A nanobody against an HPt domain-containing protein from Candidatus Brocadiales

Target sequence: MKANSNDIANYSEEKAQEENMVFDKNEALEIIEDDEEFLKELAEIFINDAPEQMSEIKEAVYSRNSKDLTSSAHKLKGAVACFGEKAAFKATWKLEIMGRENRLDDVEETYEVLVREAERLVNALREFVRN

Starting nanobody: QVQLQESGGGLVQAGGSLRLSCAASGSSSFFFLMGWYRQAPGKQRELVAHSFFFGVTKYADSVKGRFTISRDNAKNTVYLQMNSLKPEDTAVYYCNAGTRDPPGRRYDYWGQGTQVTVSS

Predicted starting complex, target first:
Amino acid sequence: MKANSNDIANYSEEKAQEENMVFDKNEALEIIEDDEEFLKELAEIFINDAPEQMSEIKEAVYSRNSKDLTSSAHKLKGAVACFGEKAAFKATWKLEIMGRENRLDDVEETYEVLVREAERLVNALREFVRN
Amino acid sequence: QVQLQESGGGLVQAGGSLRLSCAASGSSSFFFLMGWYRQAPGKQRELVAHSFFFGVTKYADSVKGRFTISRDNAKNTVYLQMNSLKPEDTAVYYCNAGTRDPPGRRYDYWGQGTQVTVSS
Repeated sequence: MKANSNDIANYSEEKAQEENMVFDKNEALEIIEDDEEFLKELAEIFINDAPEQMSEIKEAVYSRNSKDLTSSAHKLKGAVACFGEKAAFKATWKLEIMGRENRLDDVEETYEVLVREAERLVNALREFVRN
Repeated sequence: QVQLQESGGGLVQAGGSLRLSCAASGSSSFFFLMGWYRQAPGKQRELVAHSFFFGVTKYADSVKGRFTISRDNAKNTVYLQMNSLKPEDTAVYYCNAGTRDPPGRRYDYWGQGTQVTVSS
């Protein structure tokens, strides 16, 4: 089946909407004075560090260590905040509060949301860096 | 409410150094961004330096190698060490901080500014 101009336009628009759901590129550019090359640099640093940051949170969650959860979630929250008010940020914020208040009964559910949304963010940032 | 207070400005000879400080008060807010802008008379305000997560920093080309931004997160304070100052560095320097705490929107705060004057 051959794509036509309407199909191509719809595909491009849908991809842009999906990226905006996890990464607010326009706001991030505004924050850094429209320096796209620097934003790509920030994105690359986050992509490279994300596995270590997620591992620290995982360890805190499964060991029920509220202090480590607070500090590791706080650190990741700082990194994801640059990329917008999206689900990854909200999950890190919620995890930090759960750690700070030592309310860990449902922490695994919030952690699982963070895992999915952090992966989505990383994928969106990889596409951004490639373009 | 967050309030930003700059200090450390003043008059200095070319080639000299100054250290600016900016303390955030009125909140235990998390700041994902702290930084410095400057505005010379008759000119547009321009970025000097930003400090982001993991110690990542961005500098204006005109100050790179001469200025160093740093943070003390325990004190919610950002610093600007300015070395090898030139007359063209003369400006009012403004502290800037950004947060998303509480969630829902981005909050940008600005200090009142501190004058830096570099004489030849």

The site was largely helical. The nanobody's CDR1 lay against target I31, H74, G78, A81 and C82, and CDR2 covered a hydrophobic patch around target F38 and L42. CDR3 reached target E27, E30, F89 and W93. Residues are numbered sequentially along each chain. All structures and binding outcomes here were computed, not measured. Each variant was compared with the baseline, the best design up to that point.

The first variant was F30L+F32Y. In CDR1, F30 had touched target H74 and G78, and F32 target I31, A81 and C82. The pair came out about level in the prediction and was not kept. Both new residues retained those contacts, and L30 also reached target K77, suggesting that they covered the surface comparably.

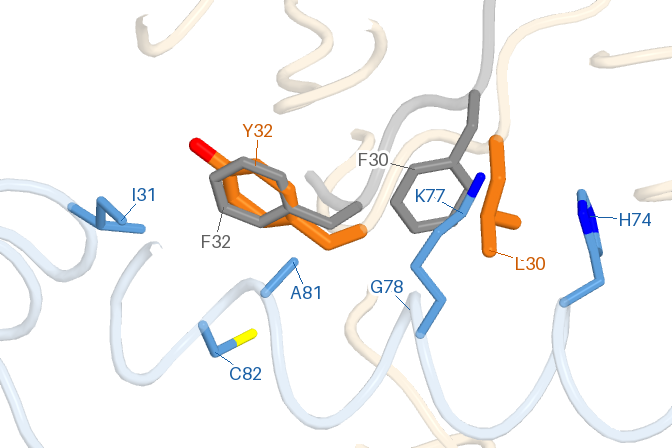
F30L+F32Y near target I31, H74, G78 and A81, with old side chains gray, new ones orange and target residues blue. Throughout, dashed lines are the polar contacts of just the one model drawn; the text goes by what most predictions agree on, which may be fewer bonds.

F53P+G104R replaced a CDR2 ring lying against target L42, F46, A79 and C82, and a CDR3 glycine whose backbone hydrogen-bonded to target E85. It underperformed badly in silico. The complex could not be modelled reliably, so contacts offered no explanation, although proline may have distorted CDR2.

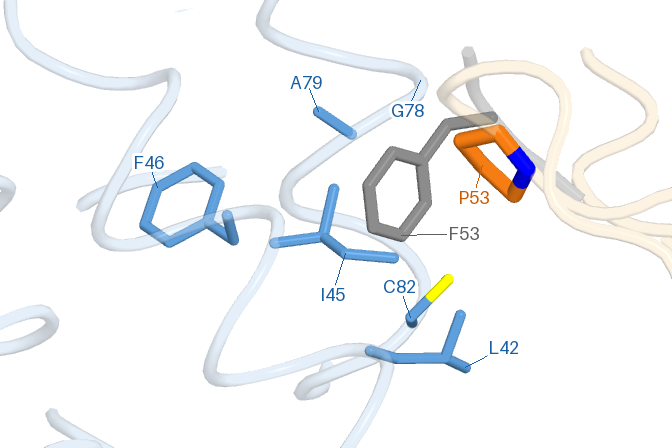
F53P with target L42, F46, A79 and C82.

F32P+R106L changed the ring over target I31, A81 and C82, and a CDR3 arginine that formed salt bridges with target E27 and E30. It was predicted to impair binding severely. P32 touched only target G78, while L106 met target E30 and I31 without pairing charges. Lost ring packing, lost salt bridges or both were probably responsible.

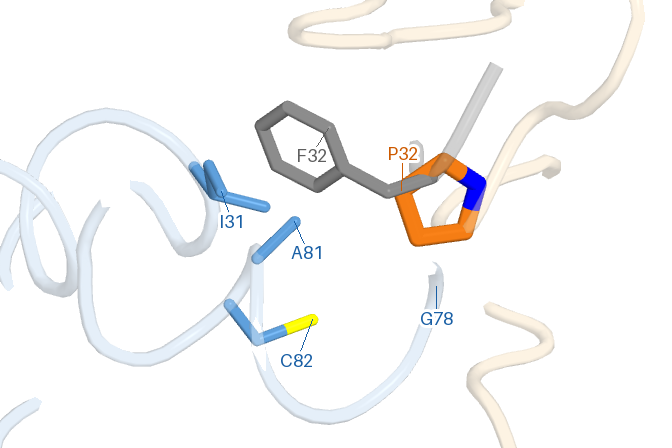
F32P beside target I31, G78, A81 and C82.

G104R+R105N altered the glycine bonded to target E85 and a neighbour that only grazed that glutamate. The variant came out behind in the prediction. N105 rested against target E85, but the backbone bond vanished, and binder D101 and P103 left target W93. Replacing the flexible glycine may have reshaped the loop.

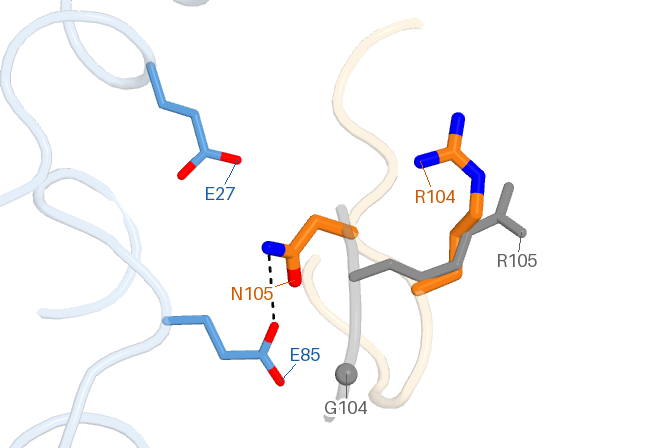
G104R+R105N near target E27 and E85.

P102E changed a CDR3 proline with no lasting target contact. It was predicted to improve binding and became the baseline. E102 lay against target W93, which lost its hydrogen bond to binder D101, and binder F30 gained target A81 and F89. The longer side chain or freer backbone plausibly let the loop settle better.

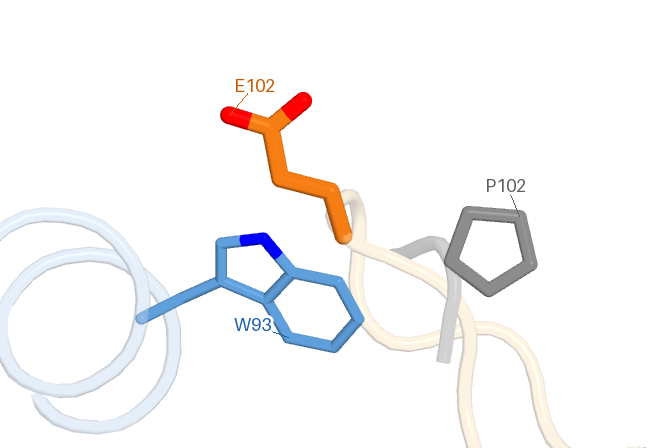
P102E beside target W93.

R106P replaced the arginine paired with target E27 and E30. It underperformed in silico. Proline touched target E27 and I31 but could form no salt bridge, which, together with the earlier leucine variant, suggested that this acidic patch favored a positive partner.

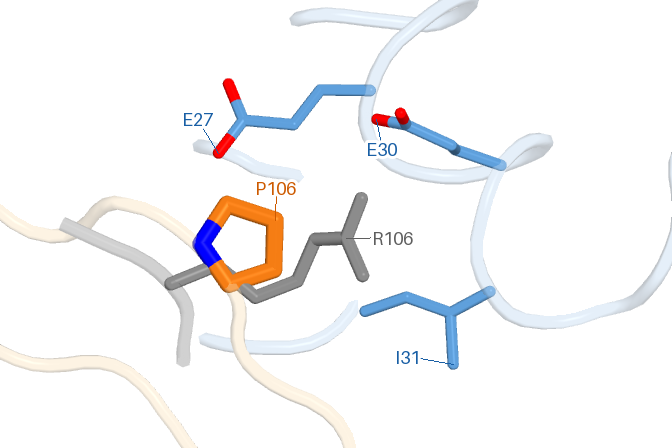
R106P with target E27, E30 and I31.

F54Y added a hydroxyl to a CDR2 ring that contacted target F46, D49, Q53, K75 and A79. It was predicted to impair binding. Y54 hydrogen-bonded to target D49 but left F46, and binder F30 lost target K77, A81 and F89. The new bond apparently did not repay the lost packing.

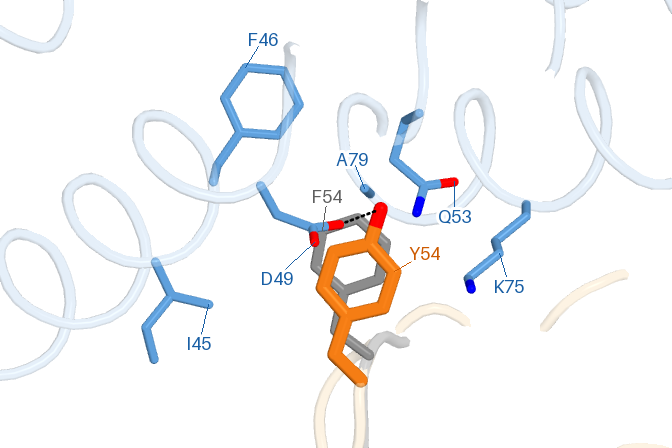
F54Y among target F46, D49, Q53, K75 and A79.

F32L+H50N exchanged the ring on target I31, G78, A81 and C82, and a CDR2 histidine that brushed target I31. The pair came out far behind in the prediction. L32 lost target G78, N50 made no stable contact, and binder F30 again lost packing. Leucine may have filled the space less well, though its effect was not isolated.

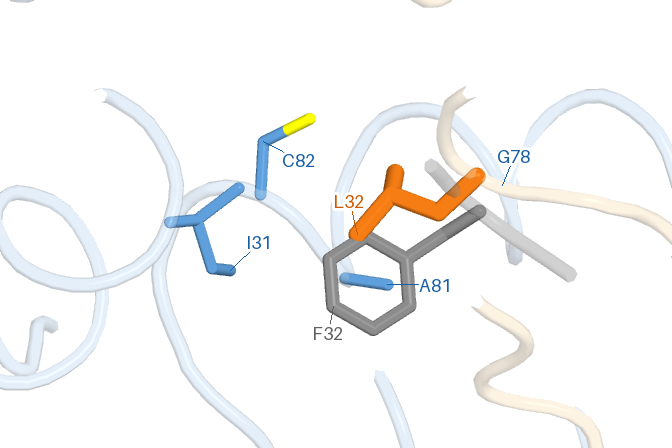
F32L against target I31, G78, A81 and C82.

F53E+P103D introduced two acids. In this baseline, F53 only skimmed target G78 and A79, and P103 target K86 and K90. The variant outperformed the baseline in silico, and both substitutions were carried forward. E53 hydrogen-bonded to target H74, D103 touched target K90, and binder F52 and F54 gained target C82, with F54 leaving target F46, D49 and Q53. Either acid may have suited its polar neighbour better than the loosely engaged nonpolar residue had.

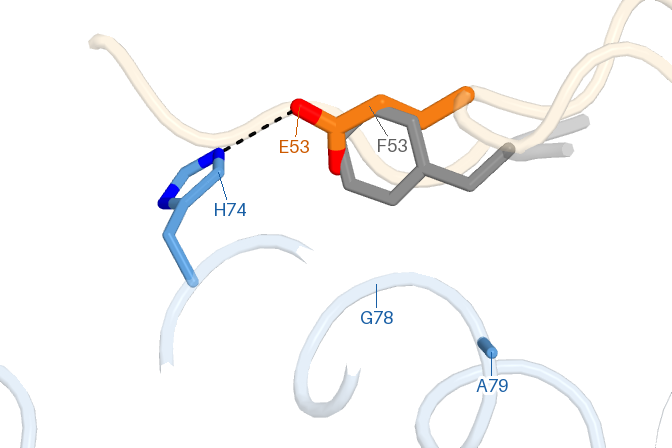
F53E near target H74, G78 and A79.

F32W+E102L enlarged the ring on target I31, A81 and C82 and removed the charge beside target W93. It came out behind in the prediction. Both positions kept their partners, and L102 added target K90, so the contacts gave no clear cause. Tryptophan may have been too bulky, or the glutamate's charge useful.

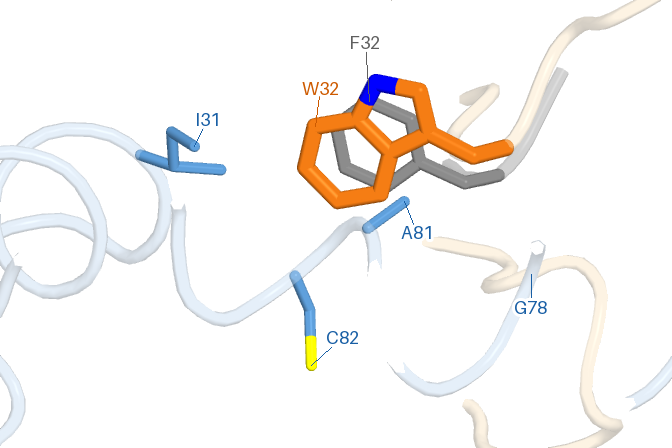
F32W with target I31, G78, A81 and C82.

R100I replaced a CDR3 arginine that formed a salt bridge with target E27, hydrogen-bonded to the backbone of target A81 and leaned on target F89. It was predicted to impair binding greatly. Isoleucine kept the packing but neither polar interaction, and binder R106 lost its bridge to target E30. Nonpolar contact alone seemed insufficient here.

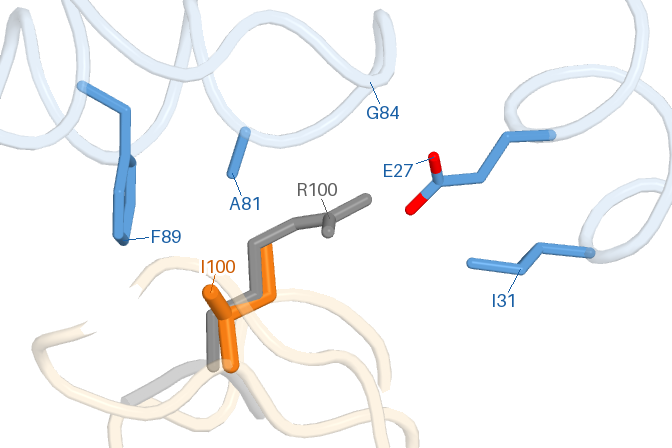
R100I near target E27, A81 and F89.

F30W+F54T changed one ring spanning target H74, K77, G78, A81 and F89, and another now on target L42, A79 and C82. The pair came out ahead in the prediction and became the baseline. W30 extended to target W93, while T54 touched only target A79. The larger indole may have covered this aromatic surface more fully, though threonine could also have contributed.

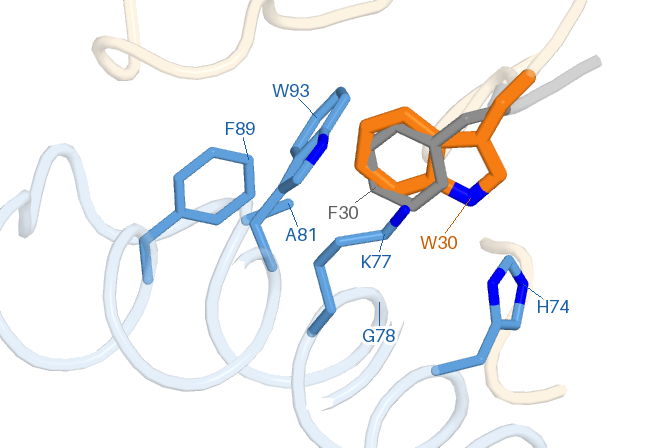
F30W among target H74, K77, A81, F89 and W93.

W30F+D108S reverted the residue reaching target W93 and replaced a CDR3 aspartate with no persistent target contact. It underperformed in silico. F30 fell short of target W93, and S108 stayed out of the interface. This supported a preference for tryptophan, without excluding an indirect effect of D108S.

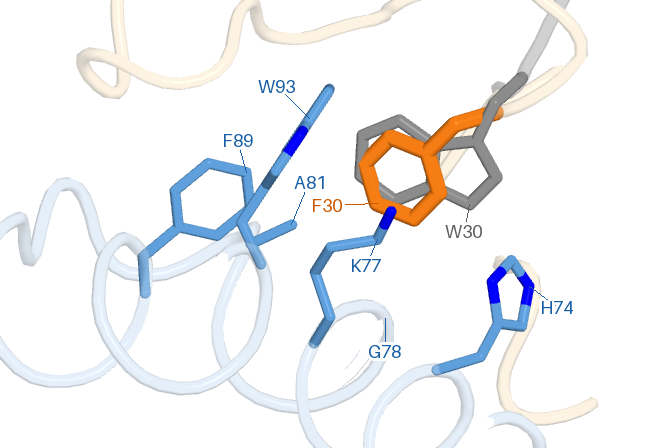
W30F among target H74, K77, A81, F89 and W93.

R100H+R105Y replaced the arginine engaging target E27, A81 and F89, and another with no regular partner. The variant fell far behind in the prediction. H100 kept the backbone bond to target A81, and Y105 touched target K86, but the bridge to target E27 was gone. That loss likely mattered, as may the reduced packing of binder W30 and F52.

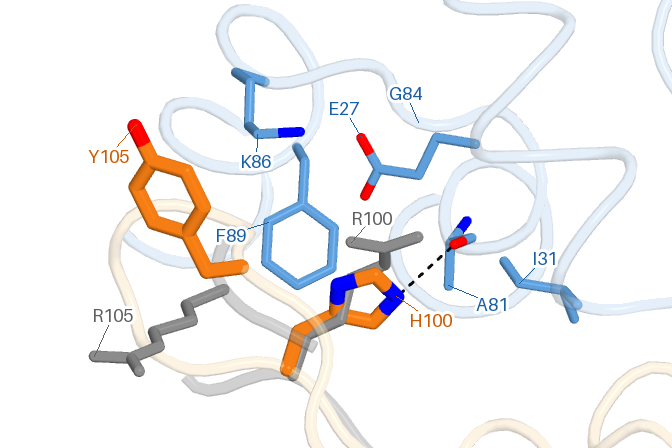
R100H+R105Y with target E27, A81, K86 and F89.

R100W+D101I changed the same bridging arginine and an aspartate in slight contact with target F89 and W93. It underperformed by a wide margin in silico. W100 bonded to the backbone of target A81 and touched target E27 and F89, while I101 merely grazed target W93. Bulk and a hydrogen bond apparently could not replace the positive charge.

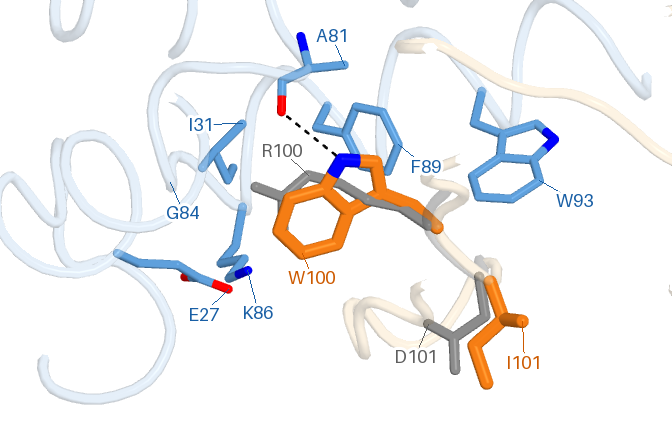
R100W+D101I near target E27, A81, F89 and W93.

F52L+G104I altered a CDR2 ring set among target I32, F38, L42 and C82, and a glycine lightly touching target K86 and F89. It was predicted to impair binding sharply. L52 retained only target F38 and L42, I104 made glancing contacts, and binder R106 lost its bridge to target E27. An underfilled hydrophobic patch and a strained CDR3 were both plausible causes.

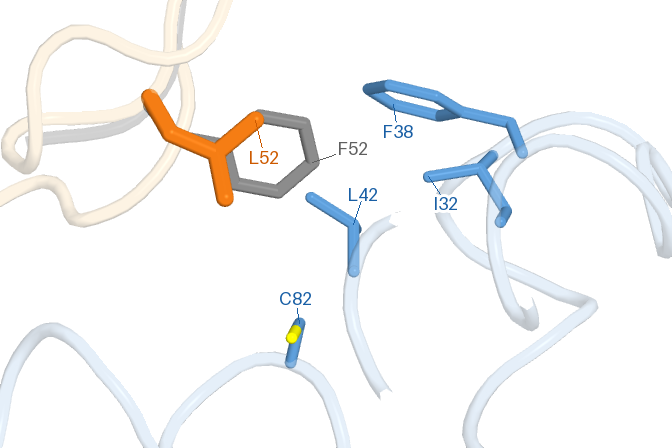
F52L against target I32, F38, L42 and C82.

The best design carried F30W+F53E+F54T+P102E+P103D. It came out far ahead of the starting nanobody in the prediction, with a confidently modelled interface.

Final sequence: QVQLQESGGGLVQAGGSLRLSCAASGSSSWFFLMGWYRQAPGKQRELVAHSFETGVTKYADSVKGRFTISRDNAKNTVYLQMNSLKPEDTAVYYCNAGTRDEDGRRYDYWGQGTQVTVSS

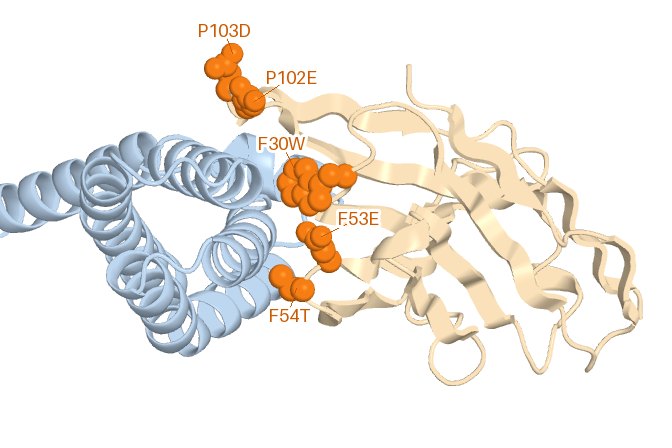
The final complex, with the target pale blue, the nanobody pale orange and its substituted side chains as orange spheres.

The predictions favored an aromatic centre bordered by charge. On the binder, this meant tryptophan at 30 reaching target F89 and W93, a medium-sized ring at 32 over target I31, and F52 with V56 on the patch around target F38 and L42. Arginines at 100 and 106 met the acidic patch of target E27 and E30. Acids at 53, 102 and 103 and threonine at 54 accompanied gains, although only P102E was tested alone. Binder Y37 and K58, never varied, bonded to target E33 and D35. The predictions disfavored tyrosine at 54 and variants that removed either bridging arginine. They also disfavored variants that lost the ring at 32 or 52, put tryptophan at 32 or proline at 53, or replaced G104, though that evidence came from paired substitutions.